# A nanobody against a cyclic nucleotide-binding protein

The target was a cyclic nucleotide-binding protein: MKFHHIFRNWKDICEVDAGQVIFAEGDPADAMYFILSGEVELNLGGESFAVESSDGMIGETALLGSGSRSGTATARTDARLARLDREQLRQLMGSDTDFALHVMAGFANRLRAVDTFISTHLGHKPRDAG

The starting nanobody, numbered sequentially along its chain, was: EVQLVESGGGLVQPGGSLTLSCAASGFTIEGNLMAWYRQAPGKKRELVAGILTPRFTYYMDSVKGRFTISRDNAKNSVYLQMNSLRAEDTAVYYCATLPLLGLFGRYDPDKLLWGQGTLVTVSS

In silico complex, binder last:
Amino acid sequence: MKFHHIFRNWKDICEVDAGQVIFAEGDPADAMYFILSGEVELNLGGESFAVESSDGMIGETALLGSGSRSGTATARTDARLARLDREQLRQLMGSDTDFALHVMAGFANRLRAVDTFISTHLGHKPRDAG
Amino acid sequence: EVQLVESGGGLVQPGGSLTLSCAASGFTIEGNLMAWYRQAPGKKRELVAGILTPRFTYYMDSVKGRFTISRDNAKNSVYLQMNSLRAEDTAVYYCATLPLLGLFGRYDPDKLLWGQGTLVTVSS
């Protein structure tokens, strides 16, 4: 785990068992989560669309863009998560440059996924396996 | 009850126009890539148009200049304005989204959430 030094003494730790719902689509959103250990499955409408693991971040879209969850997060394994509200996130990004770069890398990864989807599906033949 | 529900399909003459609507419920479309696909009988489902923001839209070549995709996040809805319709536009049209649910998760760009579809028939 890259950010052990930041979360070693973090007070808002959530420990969840495999199968537990962390948040559900449509729920009010007031915080995001950093995954310290374990795997979290991200669902919409009962279907899995992504799995996040250690050093992953979930729930950020509701904190940054809207007041509700855009999907359901369920622990796939036993998991430990650090809960960050907007102010905690702001403070951590301002005080730890490597953490801030990590958050920016996450959004860059999302933008690359959208760009790949658009390039593959709209201006070219559908993507083949491989 | 997460749903995408399409409406506005129907029978139209060549050269005519239709507006398709897609209403989302149980989740917000804000921040998600929204798209229209179509499937003609005996053919693969194909991407017609996509939208991430009002300024980030994409169209398949055969519909450029004729179709316009738009979104209204306040109404949780996506639209497809179809003009100068041709017989080859006959298909079931589906609203779809690529859910962007985590920052570092691997996304399967071919795994989408789908609506039930609305039939568009372009015929004399």

All structures and binding outcomes described here were computed, not measured.

## Round 1

Gly105Asn/Tyr107His scored level with the starting baseline and was not kept. In the binder's CDR3 loop, Asn105 preserved glycine's backbone hydrogen bond to target Glu52, added one to Asn109 and packed against Ala50. His107 settled on target Ala113, which tyrosine had only grazed. The neighboring binder residues Leu103 and Phe104 gave up contacts, possibly offsetting these additions.

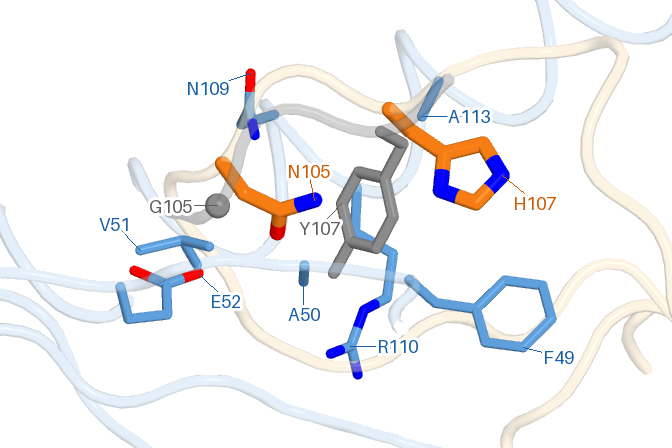
Gly105Asn/Tyr107His, with old side chains in gray, new ones in orange, and target residues including Ala50, Glu52 and Ala113 in blue. The close-ups each come from a single predicted structure, whose polar contacts are dashed; some don't hold up in repeat predictions, and the text doesn't count them.

## Round 2

Leu33Ile/Leu103Tyr brought a large predicted loss, and the variant could not be placed reliably on the target. Leu33 had rested on target Phe117, while Leu103 had fitted among target Met57, Glu60, Gly106 and Phe107. That pocket may not accommodate a tyrosine hydroxyl, although the branching of isoleucine could also have been responsible.

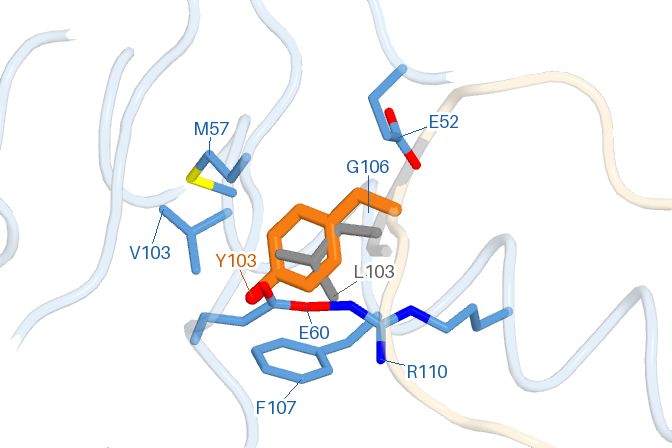
Leu103Tyr among target Met57, Glu60, Gly106 and Phe107.

## Round 3

Glu30Ser/Pro99Val scored below the baseline. Serine lost glutamate's faint contact with target Ser66, whereas valine covered target Leu44 and Phe49 as proline had. Elsewhere, binder Leu113 left target Leu44, and the backbone hydrogen bond between binder Leu103 and target Met57 disappeared. Proline's ring restricts the backbone and may have helped to shape CDR3.

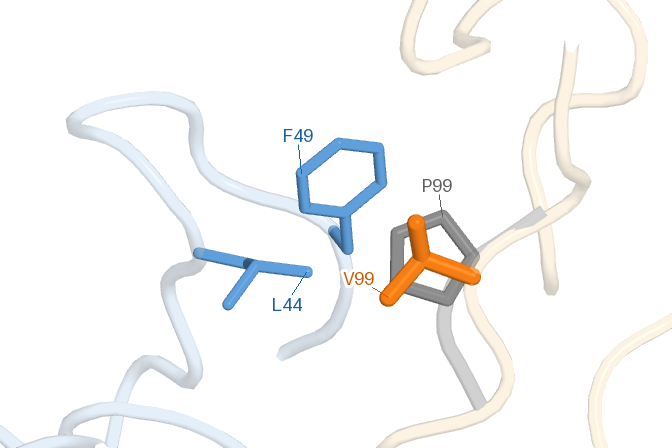
Pro99Val beside target Leu44 and Phe49.

## Round 4

With Glu30Ser/Phe104Tyr, the design fell far below the baseline and had no dependable binding geometry. Phe104 had lain against target Gly56 and the helical residues His102, Ala105 and Gly106. Small residues let an aromatic ring approach a helix closely, perhaps leaving no room for a hydroxyl, but the effect was not separated from that of Glu30Ser.

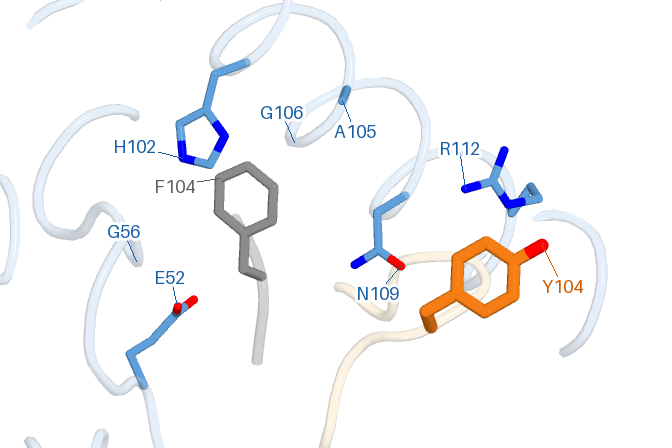
Phe104Tyr laid onto the baseline pose, with target Gly56, His102, Ala105 and Gly106.

## Round 5

Glu30Gly/Asn32His, both in CDR1, produced a large predicted loss, with no convincing model of the complex. Glu30 had only brushed target Ser66, and Asn32 had lacked a steady partner, so the contacts did not explain the result.

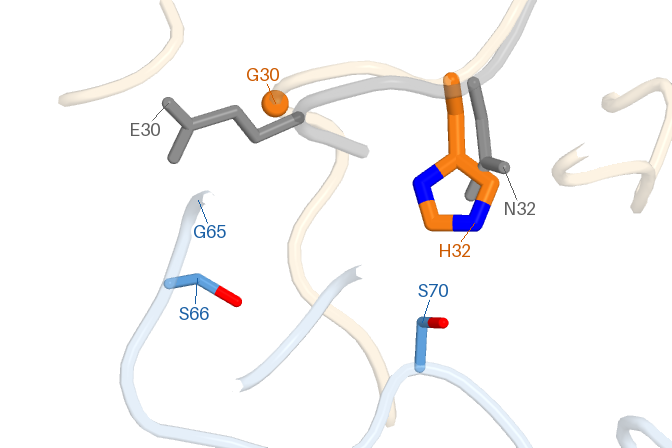
Glu30Gly/Asn32His laid onto the baseline pose, near target Gly65, Ser66 and Ser70.

## Round 6

Glu30Gly/Pro99Val gave a predicted loss. Gly30 made no lasting contact, and Val99 again packed against target Leu44 and Phe49 while binder Leu103 lost its backbone bond to target Met57. The resemblance to round 3 was consistent with a structural role for proline, though both rounds also removed Glu30.

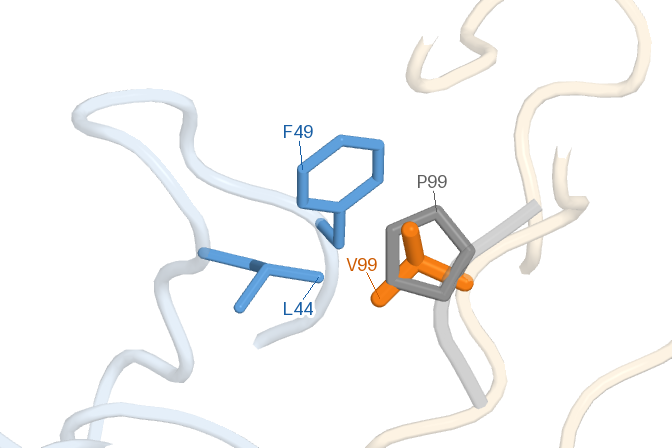
Pro99Val with target Leu44 and Phe49.

## Round 7

Gly26Asn/Gly105Lys made no appreciable difference, and the baseline stood. Asn26, like glycine, only skimmed target Glu25. Lys105 exchanged a backbone hydrogen bond to target Glu52 for packing against Val51 and Glu52, and binder Gly102 lost its bond to target Arg110. Position 105 thus appeared to have room for larger polar side chains.

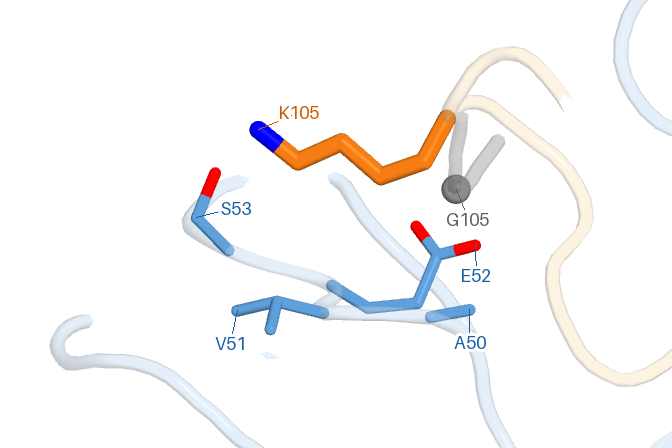
Gly105Lys beside target Ala50, Val51, Glu52 and Ser53.

## Round 8

Thr28Leu/Gly102Gln scored far below the baseline and yielded no trustworthy pose. Thr28 had lightly touched target Ser68 and Ser70, while the backbone of Gly102 had hydrogen-bonded to target Arg110. Glutamine may have been too long for this close approach, although a contribution from Leu28 could not be excluded.

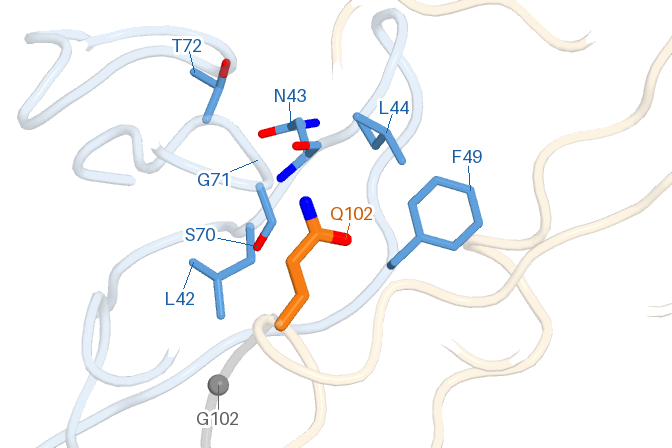
Gly102Gln laid onto the baseline pose, among target Leu42, Phe49, Ser70 and Gly71.

## Round 9

A large predicted loss followed Leu103Ser/Tyr107Leu, leaving the binder's placement uncertain. Tyr107 had made only glancing contacts with target Phe49, Arg110 and Ala113. The likelier cause was therefore Ser103, which offered little nonpolar surface to the pocket that leucine had occupied by target Met57 and Phe107.

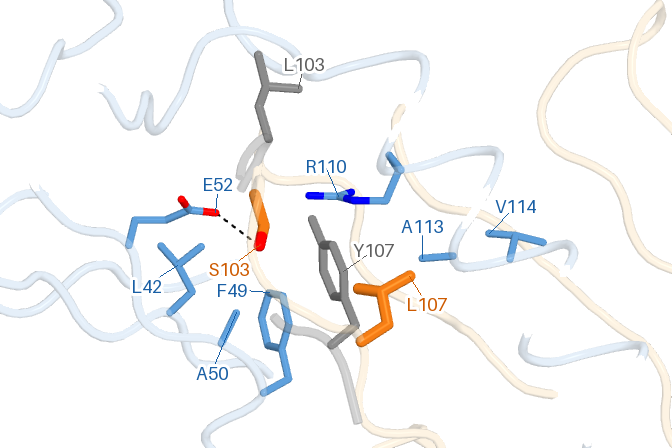
Leu103Ser/Tyr107Leu with target Phe49, Glu52, Arg110 and Ala113.

## Round 10

Gly31Trp/Pro109Met scored above the baseline and replaced it. Where Gly31 had made no steady contact, tryptophan reached Thr61 and Leu64 on a target helix. Met109 kept proline's packing against target Phe117, extended it to Ala113 and formed a backbone hydrogen bond to His121. Both larger side chains plausibly buried more nonpolar surface, and neither could be credited alone.

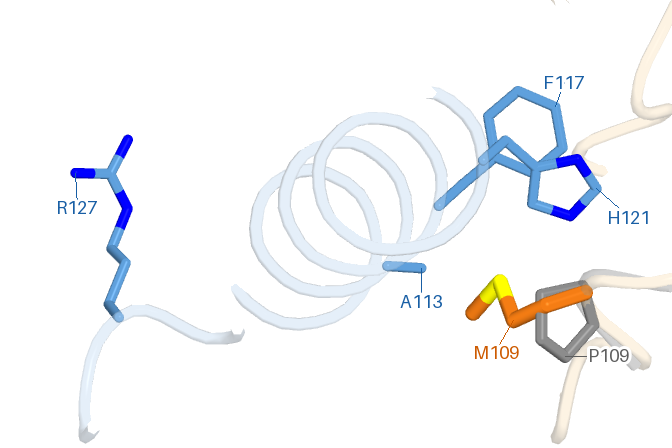
Pro109Met beside target Ala113, Phe117 and His121.

## Round 11

Phe27Asp/Leu33Phe fell far below the new baseline, and no reliable complex emerged. Phe27 had packed against target Leu44, a poor partner for a carboxylate. Leu33 had met target Phe117, where a rigid ring might have been too bulky. Either substitution could have accounted for the loss.

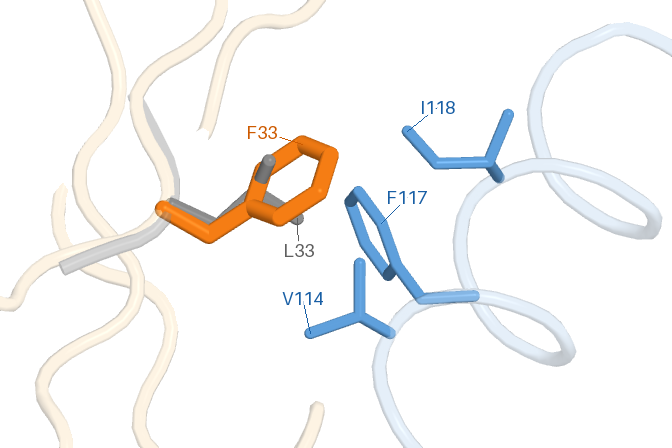
Leu33Phe laid onto the baseline pose, facing target Val114, Phe117 and Ile118.

## Round 12

Pro99Asn/Asp110Phe incurred a large predicted loss. Asn99 remained against target Leu44 and Phe49, but set a polar amide on this nonpolar patch. Phe110 replaced aspartate's hydrogen bond to target His121 with packing against Thr120 and His121, and binder Met109 also lost its bond to that histidine. Fresh contacts from binder Glu30 and Leu33 evidently did not compensate.

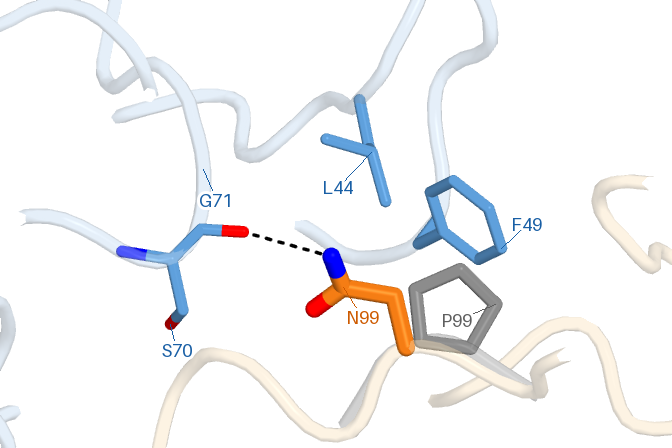
Pro99Asn near target Leu44, Phe49, Ser70 and Gly71.

## Round 13

Gly102Ala/Leu103Phe scored about the same as the baseline and was not adopted. Ala102 retained the backbone bond to target Arg110 and touched Glu52. Phe103 occupied leucine's pocket and also reached target Val103 and Arg110, although its backbone bond to Met57 was lost and binder Phe104 shed some packing. The pocket seemed able to accept a larger side chain that remained nonpolar.

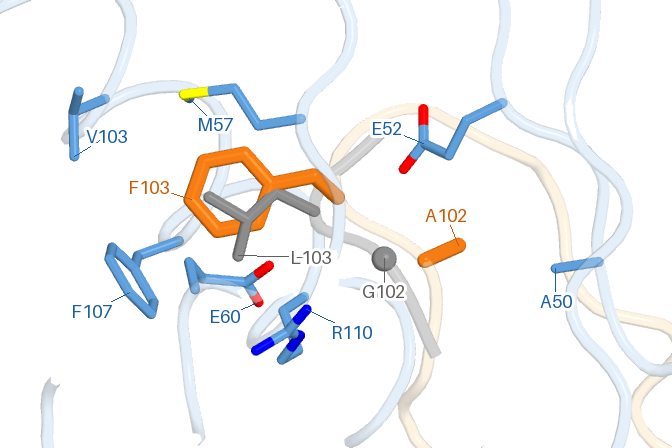
Gly102Ala/Leu103Phe among target Glu52, Met57, Val103, Phe107 and Arg110.

## Round 14

Trp31Arg/Arg106Gly dropped far below the baseline, with no well-defined pose. Arg31 put a charge where the indole ring had covered target Thr61 and Leu64. Binder Arg106 had scarcely met target Phe49 and Ala50, but glycine there could have loosened CDR3, so the loss could not be assigned to position 31 alone.

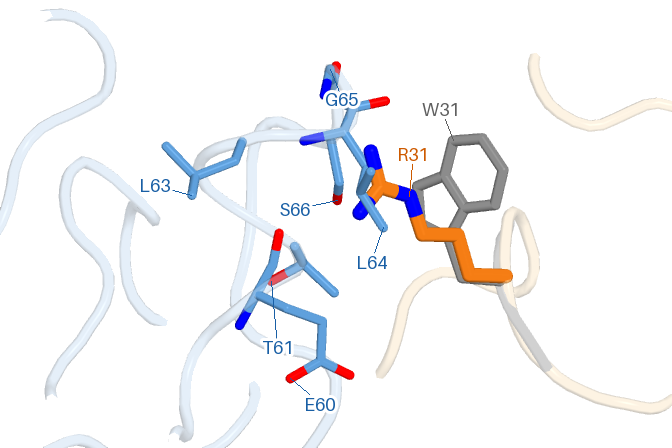
Trp31Arg laid onto the baseline pose, beside target Glu60, Thr61 and Leu64.

## Round 15

Thr28His/Tyr107Met delivered a predicted gain and was carried forward. Thr28 had packed against target Ser70, whereas histidine both packed against Ser68 and hydrogen-bonded to it. Binder Glu30 gained a bond to the backbone of Ser66 in the same target loop. Met107 only grazed its surroundings, including target Ala113, on which tyrosine had rested. The contacts suggested a better CDR1 fit, though neither substitution was tested alone.

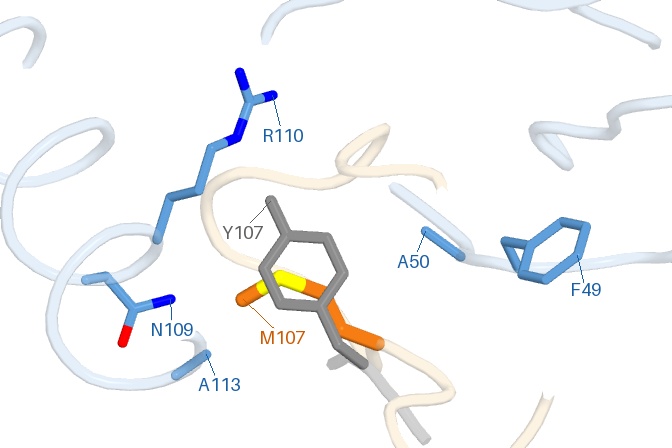
Tyr107Met near target Phe49, Ala50, Asn109, Arg110 and Ala113.

## Round 16

Pro99Ser/Leu113Gln scored far below the updated baseline. Both original residues had covered target Leu44 and Phe49. Ser99 kept only Phe49, while Gln113 left that ring, lay against target Leu44, Gly45 and Glu47, and bonded to the Leu44 backbone. The new hydrogen bond was apparently a poor exchange for nonpolar packing.

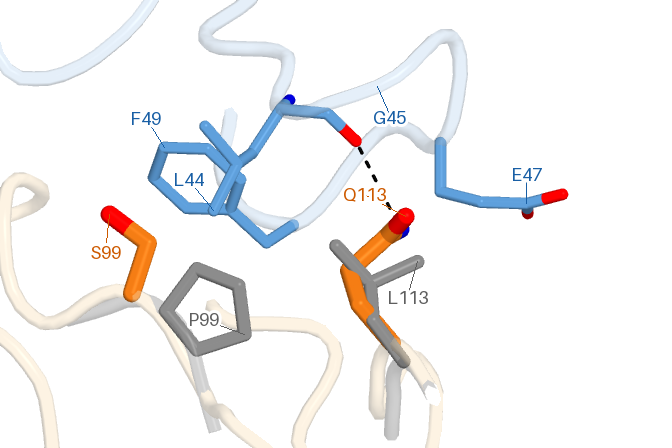
Pro99Ser/Leu113Gln with target Leu44, Gly45, Glu47 and Phe49.

## Round 17

Gly26Lys/Leu112Trp left the prediction essentially unchanged and was not retained. Lys26 stayed at the fringe near target Glu25, and Trp112 packed against target Phe117 as leucine had. The larger ring found no new partner, while binder Leu98 shifted from target Phe117 to Phe49 and binder Tyr37 lost its hydrogen bond to target His121.

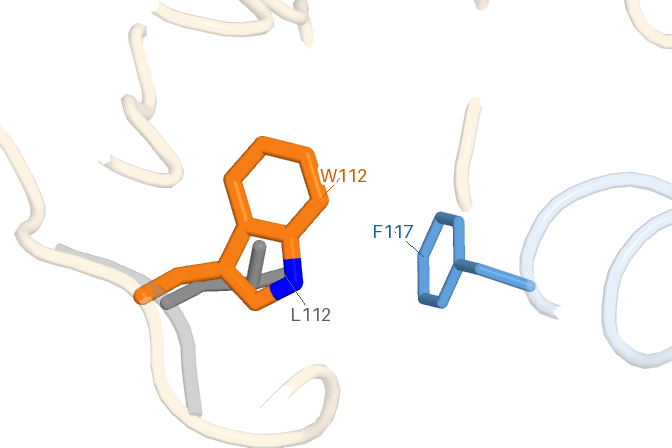
Leu112Trp beside target Phe117.

## Round 18

Leu101Ser/Leu103Ser caused a large predicted loss. Leu101 had contacted target Leu42, Asn43, Phe49, Ser70 and Gly71, of which serine kept only Phe49. Ser103 formed new hydrogen bonds to target Glu52 and the Met57 backbone, but no longer reached Glu60, Gly106, Phe107 or Arg110. Binder Lys111 also lost its hold on the target strand. Again, polar bonds did not appear to replace hydrophobic bulk.

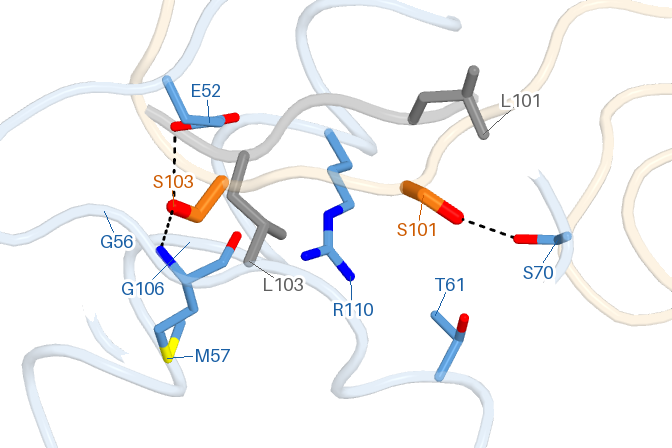
Leu101Ser/Leu103Ser among target Glu52, Met57, Ser70, Gly106 and Arg110.

## The resulting design

The best design, Thr28His/Gly31Trp/Tyr107Met/Pro109Met, combined rounds 10 and 15. It scored above the start, and its interface was predicted with moderate confidence.

Its sequence was: EVQLVESGGGLVQPGGSLTLSCAASGFHIEWNLMAWYRQAPGKKRELVAGILTPRFTYYMDSVKGRFTISRDNAKNSVYLQMNSLRAEDTAVYYCATLPLLGLFGRMDMDKLLWGQGTLVTVSS

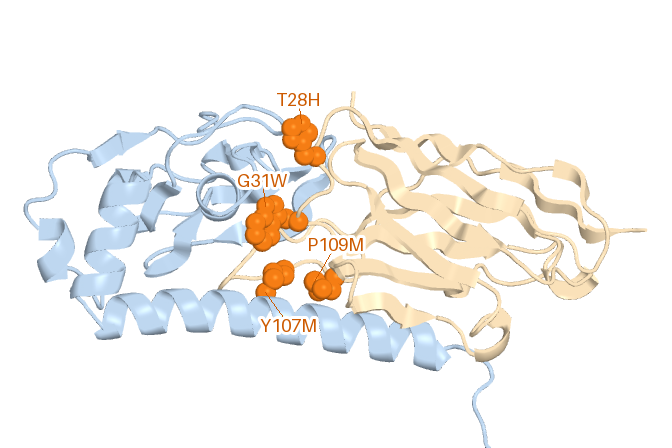
The whole final complex, with the target in pale blue, the binder in pale orange and the substituted side chains as orange spheres.

The predictions favored a hydrophobic CDR3 core: Pro99, Leu101 and Leu113 over the target strands bearing Leu44 and Phe49, leucine or phenylalanine at 103 in the pocket by target Met57 and Phe107, and Phe104 against the adjoining helix. The loop's backbone supplied hydrogen bonds to target Glu52, Asn109 and Arg110, with glycine or alanine fitting at binder position 102.

Around this core, predicted gains came in pairs: Trp31 on target Thr61 and Leu64 together with Met109 on target Ala113 and Phe117, and a hydrogen-bonding His28 at target Ser68 together with Met107. Larger residues at binder positions 26, 105 and 112 were tolerated without benefit.

Although substitutions were always paired, the predictions favored keeping binder Phe27, Glu30, Leu33, Phe104 and Asp110, and avoiding a long side chain at 102. Most consistently, they disfavored replacing Pro99 or putting polar groups in place of the binder's hydrophobic contacts, even when new hydrogen bonds formed.